Scientist: The surface this nanobody covers on cytochrome c-551 from Pseudomonadota is a short helical stretch and its neighboring loops, rich in lysine and proline. Both chains are numbered sequentially, with no antibody scheme.

Target: MKQLAALIALAVPLYAVPAHASPELAAKSKCMTCHQVDKKVLGPSFKEISAKYKGQKGAEAMLTDGMLKGVKGKWGKIPMPPQKIAPADAQTLAKWILSL

Starting binder: EVQLVESGGGLVQPGGSLRLSCAASGRTSSINIMAWFRQAPGQEREFVAGIYGIQDTTLYADSVRGRFTNSRDNSKNTLYLQMNSLRAEDTAVYYCAAVVIRKDGSGRPTGHEEYWGQGTLVTVSS

In silico complex, binder last:
Amino acid sequence: MKQLAALIALAVPLYAVPAHASPELAAKSKCMTCHQVDKKVLGPSFKEISAKYKGQKGAEAMLTDGMLKGVKGKWGKIPMPPQKIAPADAQTLAKWILSL
Amino acid sequence: EVQLVESGGGLVQPGGSLRLSCAASGRTSSINIMAWFRQAPGQEREFVAGIYGIQDTTLYADSVRGRFTNSRDNSKNTLYLQMNSLRAEDTAVYYCAAVVIRKDGSGRPTGHEEYWGQGTLVTVSS
């Protein structure tokens, strides 16, 4: 009569809590007008950013900070301005970019 | 297909003010960014200020923040740079730039186009 089905429910909620999928978050945050995953638009592709910084100490924090404060001088003469996004969203996007 | 014409440059004493204008014509509704750059003799062209329509924000170079104000009058398709507290280091040819994001037939961004004016000279000298 009583079952151990409760074991299944405990595992799922801890792993399924992102508010948005990271590509959807990038689109909602308006990143895709100037960036694509695999193509330069005005800014570099996300794969190009990943290839440059993946594996470096502090890369996630640096990309997070760049989204919140802006970036100039690293990729071209036109700076990326501060993005109007929540710090947690910037961190999520930085992790996703580095996974590419 | 965007044309930019700068005006308002001239000679001014240190501490003085100038207001630059950049009149845009052509496909102005397609412009995503309007910005000012400057080039001093023997230097590379450098970013001064920009209005980013996508982010709805204005960015300034550190060297001009607090002294320069960038603004746009959309009814006249004109970008302005109010330059106060001018210094000898601000002497340069000032260029207006516009950036258009290029899109394919499905509306996906694929690249960009940059349009530049001919420049207006600002000289700050006693």

Colleague: Every structure and effect here is computed, not measured. The binder's CDR2 lies mainly over the target's Pro79 and Pro81, its CDR3 covers Thr33, Val41 and Leu42, and its framework reaches Lys72 and Lys77. Each candidate is compared with the template, the best design so far.

Scientist: The binder's Pro109, in CDR3, rests on the target's Thr33 and Val41. What happens to binding with p.Pro109His?

Colleague: It is predicted to stay level, so the template stands. His109 keeps Thr33 and adds a backbone hydrogen bond to Gln36, but both it and the binder's Ile101 lose Val41. These changes may cancel.

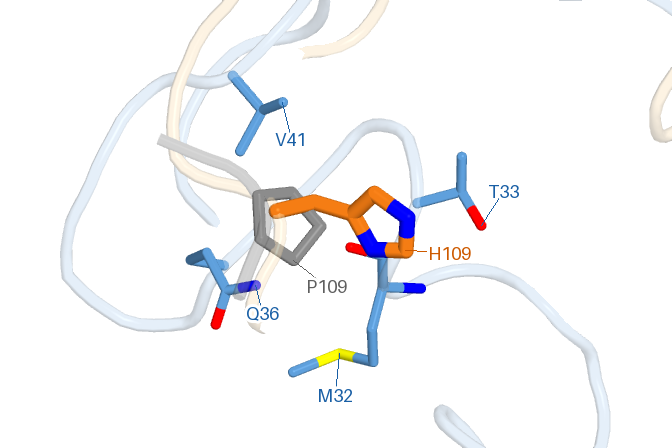
p.Pro109His near Met32, Thr33, Gln36 and Val41, with the old side chain gray, the new one orange and target residues blue. In every panel, a dashed line is a polar contact in that particular model; only those that persist from model to model count as bonds in the text.

Scientist: In the binder's CDR2, Tyr52 touches Ile78 and Pro81 and hydrogen-bonds to Pro79's backbone, while Asp56 makes a backbone hydrogen bond with Lys84. In CDR3, Ile101 meets Thr33 and Val41, and Thr110 grazes Lys39, Lys40 and Val41. Does p.Tyr52Phe + p.Asp56Gly + p.Ile101Leu + p.Thr110Gly enhance binding?

Colleague: No, predicted binding is diminished. Both hydrogen bonds go, Leu101 trades Val41 for Leu42, and the binder's Gln55 and Thr57 leave Pro81. A looser CDR2 may outweigh a new salt bridge to Lys39.

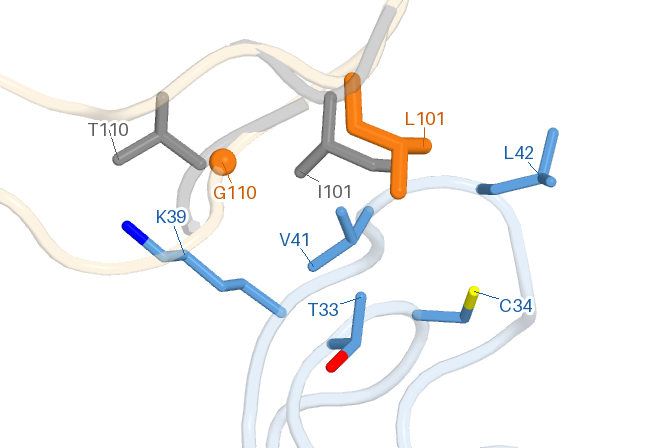
p.Ile101Leu + p.Thr110Gly near Thr33, Cys34, Lys39, Val41 and Leu42.

Scientist: The binder's Ile33, in CDR1, brushes Leu42 and Ile78, its Leu59 covers Pro79 and Pro81, Val99 meets Leu42, and Gly111 skims Lys40 and Val41. How well does it bind after p.Ile33Asp + p.Leu59Phe + p.Val99Thr + p.Gly111Tyr?

Colleague: Far less well, by prediction, with no reliable pose. Putting charged and polar groups beside the hydrophobic Leu42 could be costly, though no substitution is isolated.

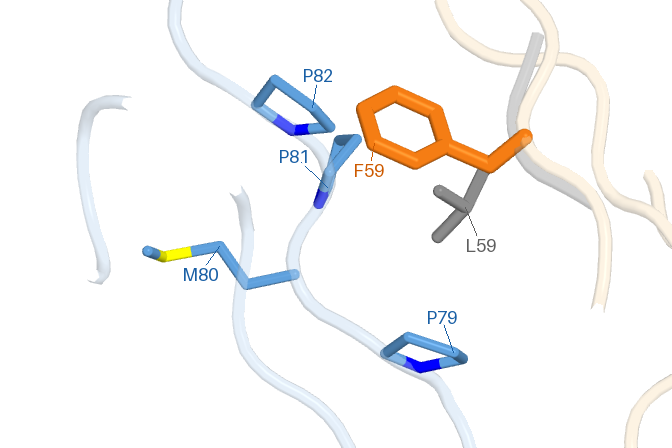
p.Leu59Phe, laid onto the template's pose, near Pro79, Met80, Pro81 and Pro82.

Scientist: The binder's Gly53 has no lasting contact, and Tyr52, Pro109 and Thr110 sit as described. Would p.Tyr52Phe + p.Gly53Arg + p.Pro109His + p.Thr110Ser be preferred over the template?

Colleague: Yes, it is predicted to bind better, and it becomes the template. Phe52 lies on Pro79 and Pro81, as aromatic rings often do against proline, and the binder's Gln55 gains Gln83. Arg53 finds no steady partner, and Ser110 stays marginal. His109 was neutral alone, so the gain probably needs at least one of the others.

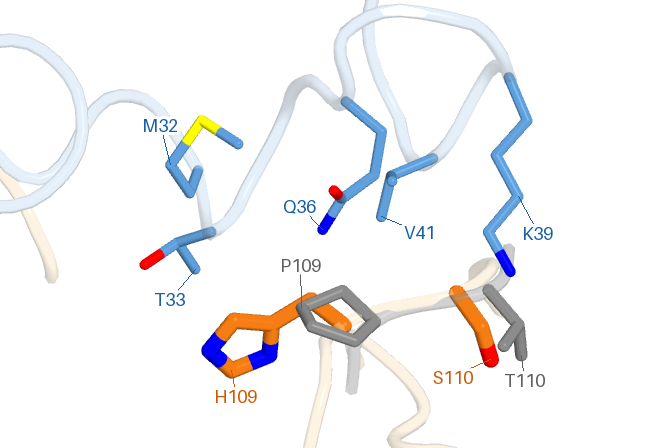
p.Pro109His + p.Thr110Ser near Met32, Thr33, Gln36, Lys39 and Val41.

Scientist: Besides Gln83, the binder's Gln55 touches Pro81 and makes a backbone hydrogen bond with Lys84. Its Ser110 and Gly111 graze Val41, and Glu114 forms a salt bridge with Lys77. Is p.Gln55Glu + p.Ser110Gly + p.Gly111Asp + p.Glu114Asp likely to hurt?

Colleague: Yes, it is predicted to hurt badly. Glu55 and Gly110 add hydrogen bonds, but Asp114 loses the salt bridge, and the binder's Trp116 also leaves Lys77. Aspartate, one carbon shorter, may not reach.

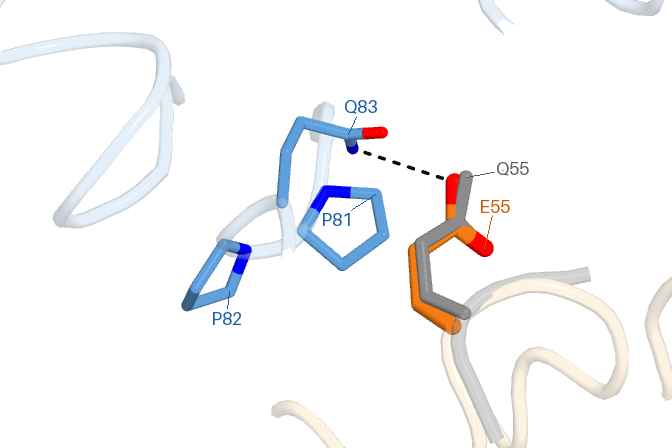
p.Gln55Glu near Pro81, Pro82 and Gln83.

Scientist: The binder's Ile33 borders Leu42 and Ile78, Phe52 covers the prolines, Ile54 meets Lys30 and Thr33, and Glu114 pairs with Lys77. Is p.Ile33Val + p.Phe52Ser + p.Ile54Leu + p.Glu114Gln stronger or weaker?

Colleague: Much weaker in the prediction, which finds no convincing arrangement. Losing the ring over the prolines or the charge facing Lys77 could each contribute.

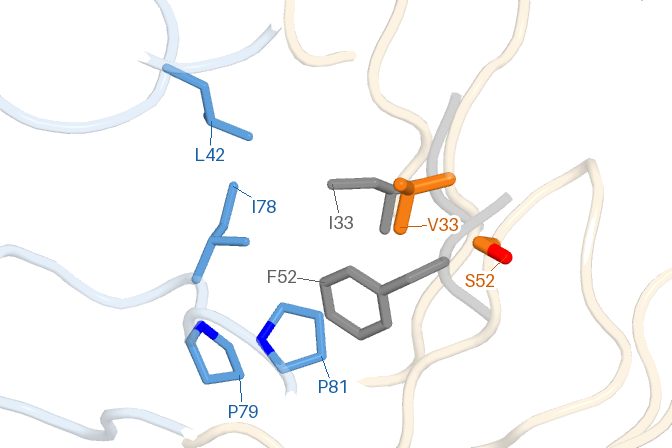
p.Ile33Val + p.Phe52Ser, laid onto the template's pose, near Leu42, Ile78, Pro79 and Pro81.

Scientist: The binder's His109 touches Thr33 and bonds through its backbone to Gln36. What happens with p.His109Leu?

Colleague: Predicted binding deteriorates sharply. Leu109 keeps both contacts and adds Val41, but the binder's Ile101 loses Thr33 and its Gln55 loses Gln83. Branched leucine may displace its neighbors, though the contacts hardly explain so large a drop.

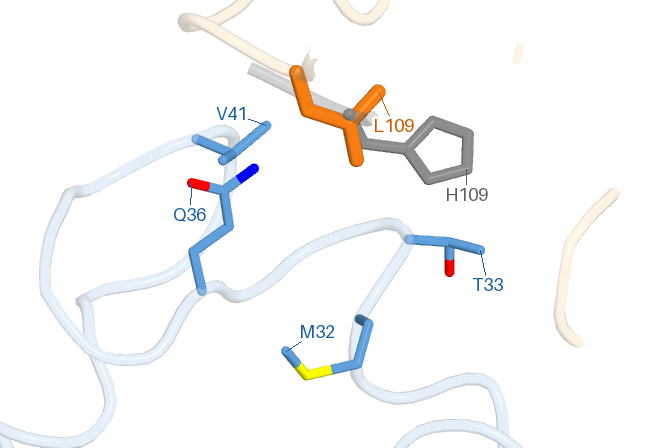
p.His109Leu near Met32, Thr33, Gln36 and Val41.

Scientist: The binder's Asp56 bonds to Lys84, Ile101 now rests on Thr33 and Leu42, Arg108 skims Gln36, and Gly111 skims Val41. Does p.Asp56Val + p.Ile101Pro + p.Arg108Phe + p.Gly111Ser enhance binding?

Colleague: No, predicted binding is greatly diminished, with no dependable pose. Proline restricts the backbone and might distort CDR3, but any of the substitutions could be responsible.

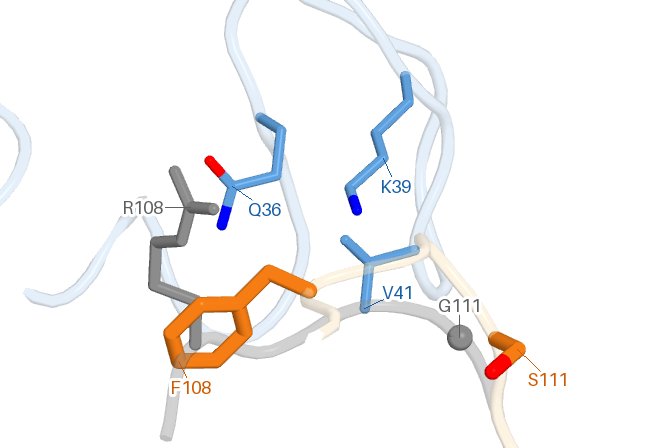
p.Arg108Phe + p.Gly111Ser, laid onto the template's pose, near Gln36, Lys39 and Val41.

Scientist: The binder's Ile54 and His109 share Thr33, while its Arg108 and Ser110 lightly touch Gln36 and Lys39 respectively. How does it bind after p.Ile54Asp + p.Arg108Gln + p.His109Thr + p.Ser110Glu?

Colleague: Far less well, the prediction says, again without a trustworthy pose. Added acids might seem suited to a lysine-rich surface, but these substitutions may disturb the packing around Thr33.

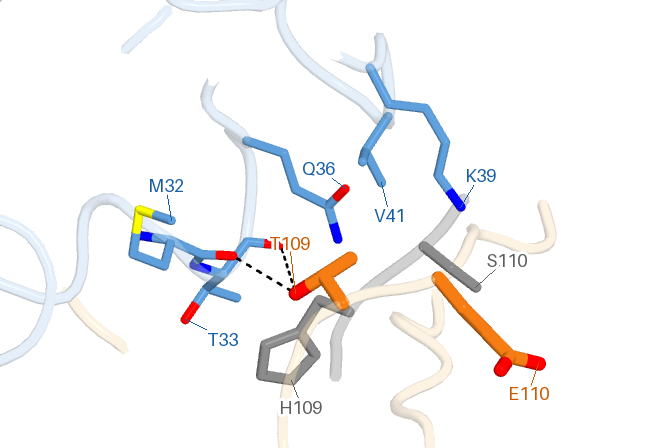
p.His109Thr + p.Ser110Glu near Met32, Thr33, Gln36, Lys39 and Val41.

Scientist: The binder's Gly111 only grazes Val41. Would p.Gly111Asp alone be preferred over the template?

Colleague: No, neither is predicted to bind better, so the template stays. Asp111 remains peripheral, while the binder's Ser110 gains a backbone hydrogen bond to Lys39 and its Ile101 loses Leu42. The earlier large loss involving Asp111 therefore probably depends on the accompanying substitutions.

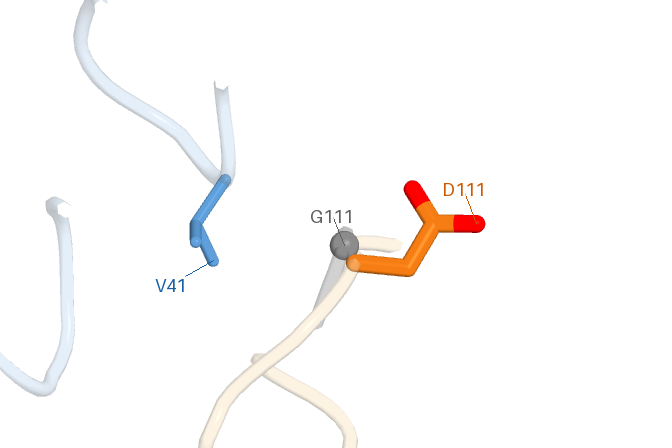
p.Gly111Asp beside Val41.

Scientist: At that same lightly engaged glycine, is p.Gly111Tyr likely to hurt?

Colleague: No, it is predicted to help, and it is carried into the template. Tyr111 still only brushes Val41. Ser110 gains the bond to Lys39, as it does with Asp111, but here Ile101 keeps Leu42. Tyrosine may steady the loop without disturbing its packing, although direct contacts don't explain the gain.

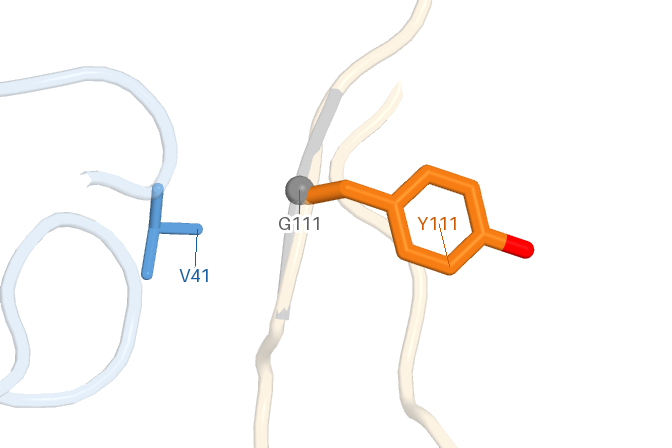
p.Gly111Tyr beside Val41.

Scientist: The binder's Arg108 makes only glancing contact with Gln36. Is p.Arg108Ala stronger or weaker?

Colleague: Much weaker, as modelled. Ala108 is just as marginal, but the binder's His109 loses Thr33 and its bond to Gln36, and Ile101 loses Leu42. A few contacts form elsewhere, apparently without compensating. Arginine may hold CDR3 in shape.

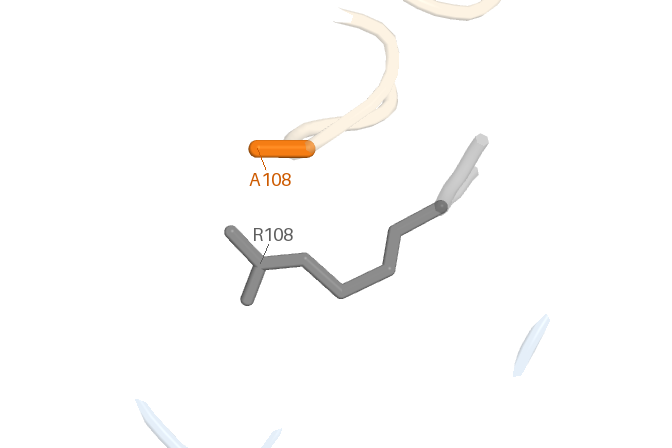
p.Arg108Ala, with the old binder laid onto the new pose and no target residue close enough to draw.

Scientist: What happens if that arginine at the edge of Gln36 has its charge reversed, with p.Arg108Asp?

Colleague: Predicted binding deteriorates steeply. Asp108 merely grazes Gln36, and His109 and Ile101 lose the same contacts as with alanine. Similar damage from neutral and acidic replacements suggests that the missing arginine is the problem.

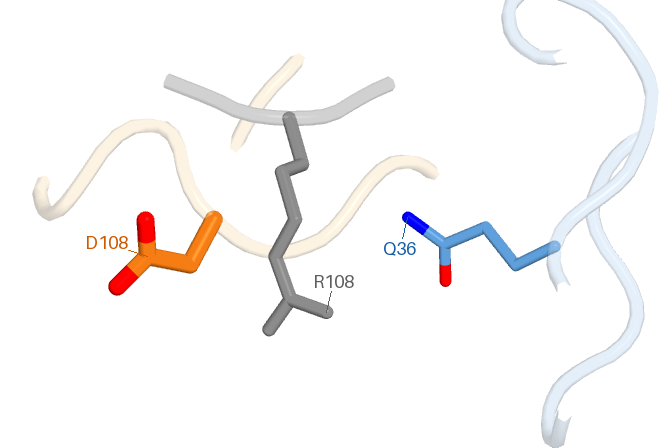
p.Arg108Asp beside Gln36.

Scientist: The binder's Phe52 covers Pro79 and Pro81, Asp56 bonds to Lys84, Thr57 touches Pro81, and Tyr111 brushes Val41. Does p.Phe52Arg + p.Asp56Asn + p.Thr57Ile + p.Tyr111Arg enhance binding?

Colleague: No, predicted binding falls a long way, and no credible pose emerges. The candidate removes two aromatic rings and adds positive charge against a lysine-rich surface. Either could matter.

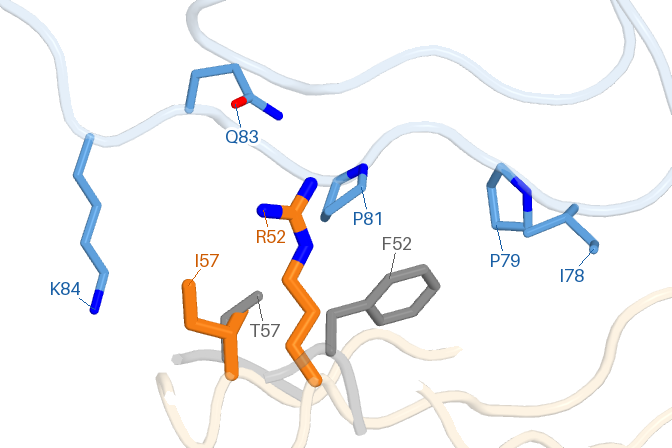
p.Phe52Arg + p.Thr57Ile, laid onto the template's pose, near Ile78, Pro79, Pro81, Gln83 and Lys84.

Scientist: The binder's Ser110 now hydrogen-bonds to Lys39 through both backbone and side chain. How does it bind after p.Ser110Arg?

Colleague: Less well, by prediction. Arg110 leaves Lys39, bonds to Met32's backbone and lies against Thr33 and Val41, while the binder's His109 loses Thr33 and Gln36. The long side chain seems to take over its neighbor's place.

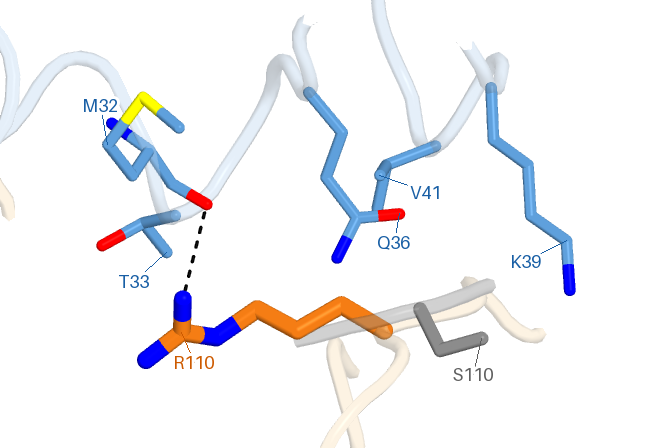
p.Ser110Arg near Met32, Thr33, Gln36, Lys39 and Val41.

Scientist: The binder's Asp56 meets Lys84, Thr57 meets Pro81, and His109 meets Thr33 and Gln36. Its His112 touches Leu42 and hydrogen-bonds to Val41's backbone. Would p.Asp56Glu + p.Thr57Trp + p.His109Gly + p.His112Phe be preferred?

Colleague: No, the template is predicted to bind far better. Trp57 spreads over Pro81, Pro82 and Lys84, and Gly109 bonds to Met32's backbone. However, Glu56 loses the Lys84 bond, Gly109 leaves Thr33, and Phe112 has no side-chain group to bond with Val41. Those losses may outweigh the added packing.

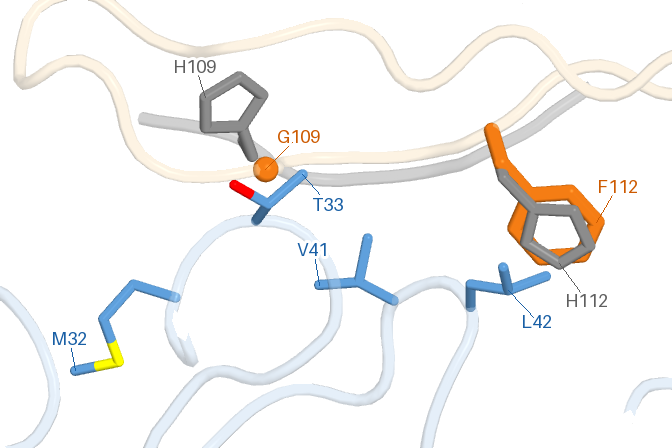
p.His109Gly + p.His112Phe near Met32, Thr33, Val41 and Leu42.

Scientist: The binder's Thr57 rests on Pro81. Is p.Thr57Phe likely to hurt?

Colleague: No, the predicted interaction stays about the same, and threonine is kept. Phe57 also reaches Pro82, while the binder's Asp56 trades its backbone hydrogen bond with Lys84 for a salt bridge. More proline coverage here seems to add little.

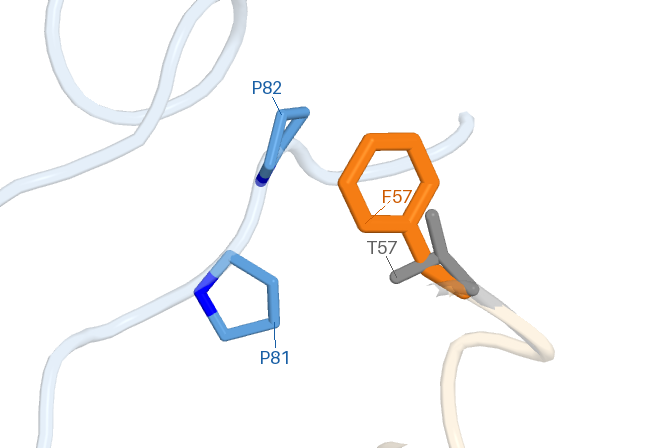
p.Thr57Phe near Pro81 and Pro82.

Scientist: Which design comes out best overall?

Colleague: The one carrying p.Tyr52Phe + p.Gly53Arg + p.Pro109His + p.Thr110Ser + p.Gly111Tyr. It is predicted to bind far better than the starting nanobody, though confidence in its interface is only moderate.

Final binder: EVQLVESGGGLVQPGGSLRLSCAASGRTSSINIMAWFRQAPGQEREFVAGIFRIQDTTLYADSVRGRFTNSRDNSKNTLYLQMNSLRAEDTAVYYCAAVVIRKDGSGRHSYHEEYWGQGTLVTVSS

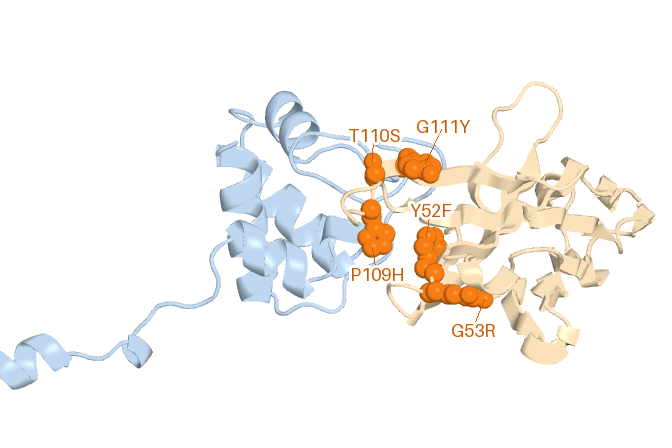
The final complex, with the target pale blue, the binder pale orange and side chains that differ from the start as orange spheres.

Scientist: What does this target want from a binder?

Colleague: The predictions favor covering two hydrophobic patches, with polar contacts around them. The target's Pro79 and Pro81 take aromatic and aliphatic side chains from the binder's Phe47, Phe52 and Leu59. Its Thr33, Val41 and Leu42 take Ile54, Val99, Ile101, His109 and His112, the last also supplying a hydrogen bond. Among the target's lysines, Lys39 pairs with the small, polar Ser110, Lys72 with the acidic Asp62, and Lys84 with the backbone of Gln55 and Asp56. Lys77 meets Glu114, flanked by Phe37 and Trp116.

Single substitutions give the clearest guidance, favoring arginine at the binder's position 108 and tyrosine at 111, although both hardly touch the target. They argue against alanine or aspartate at 108, leucine at 109 and arginine at 110. More tentatively, since these changes come only in groups, the predictions disfavor removing the ring at 52, shortening or neutralizing Glu114, and placing polar groups in the packing around Leu42.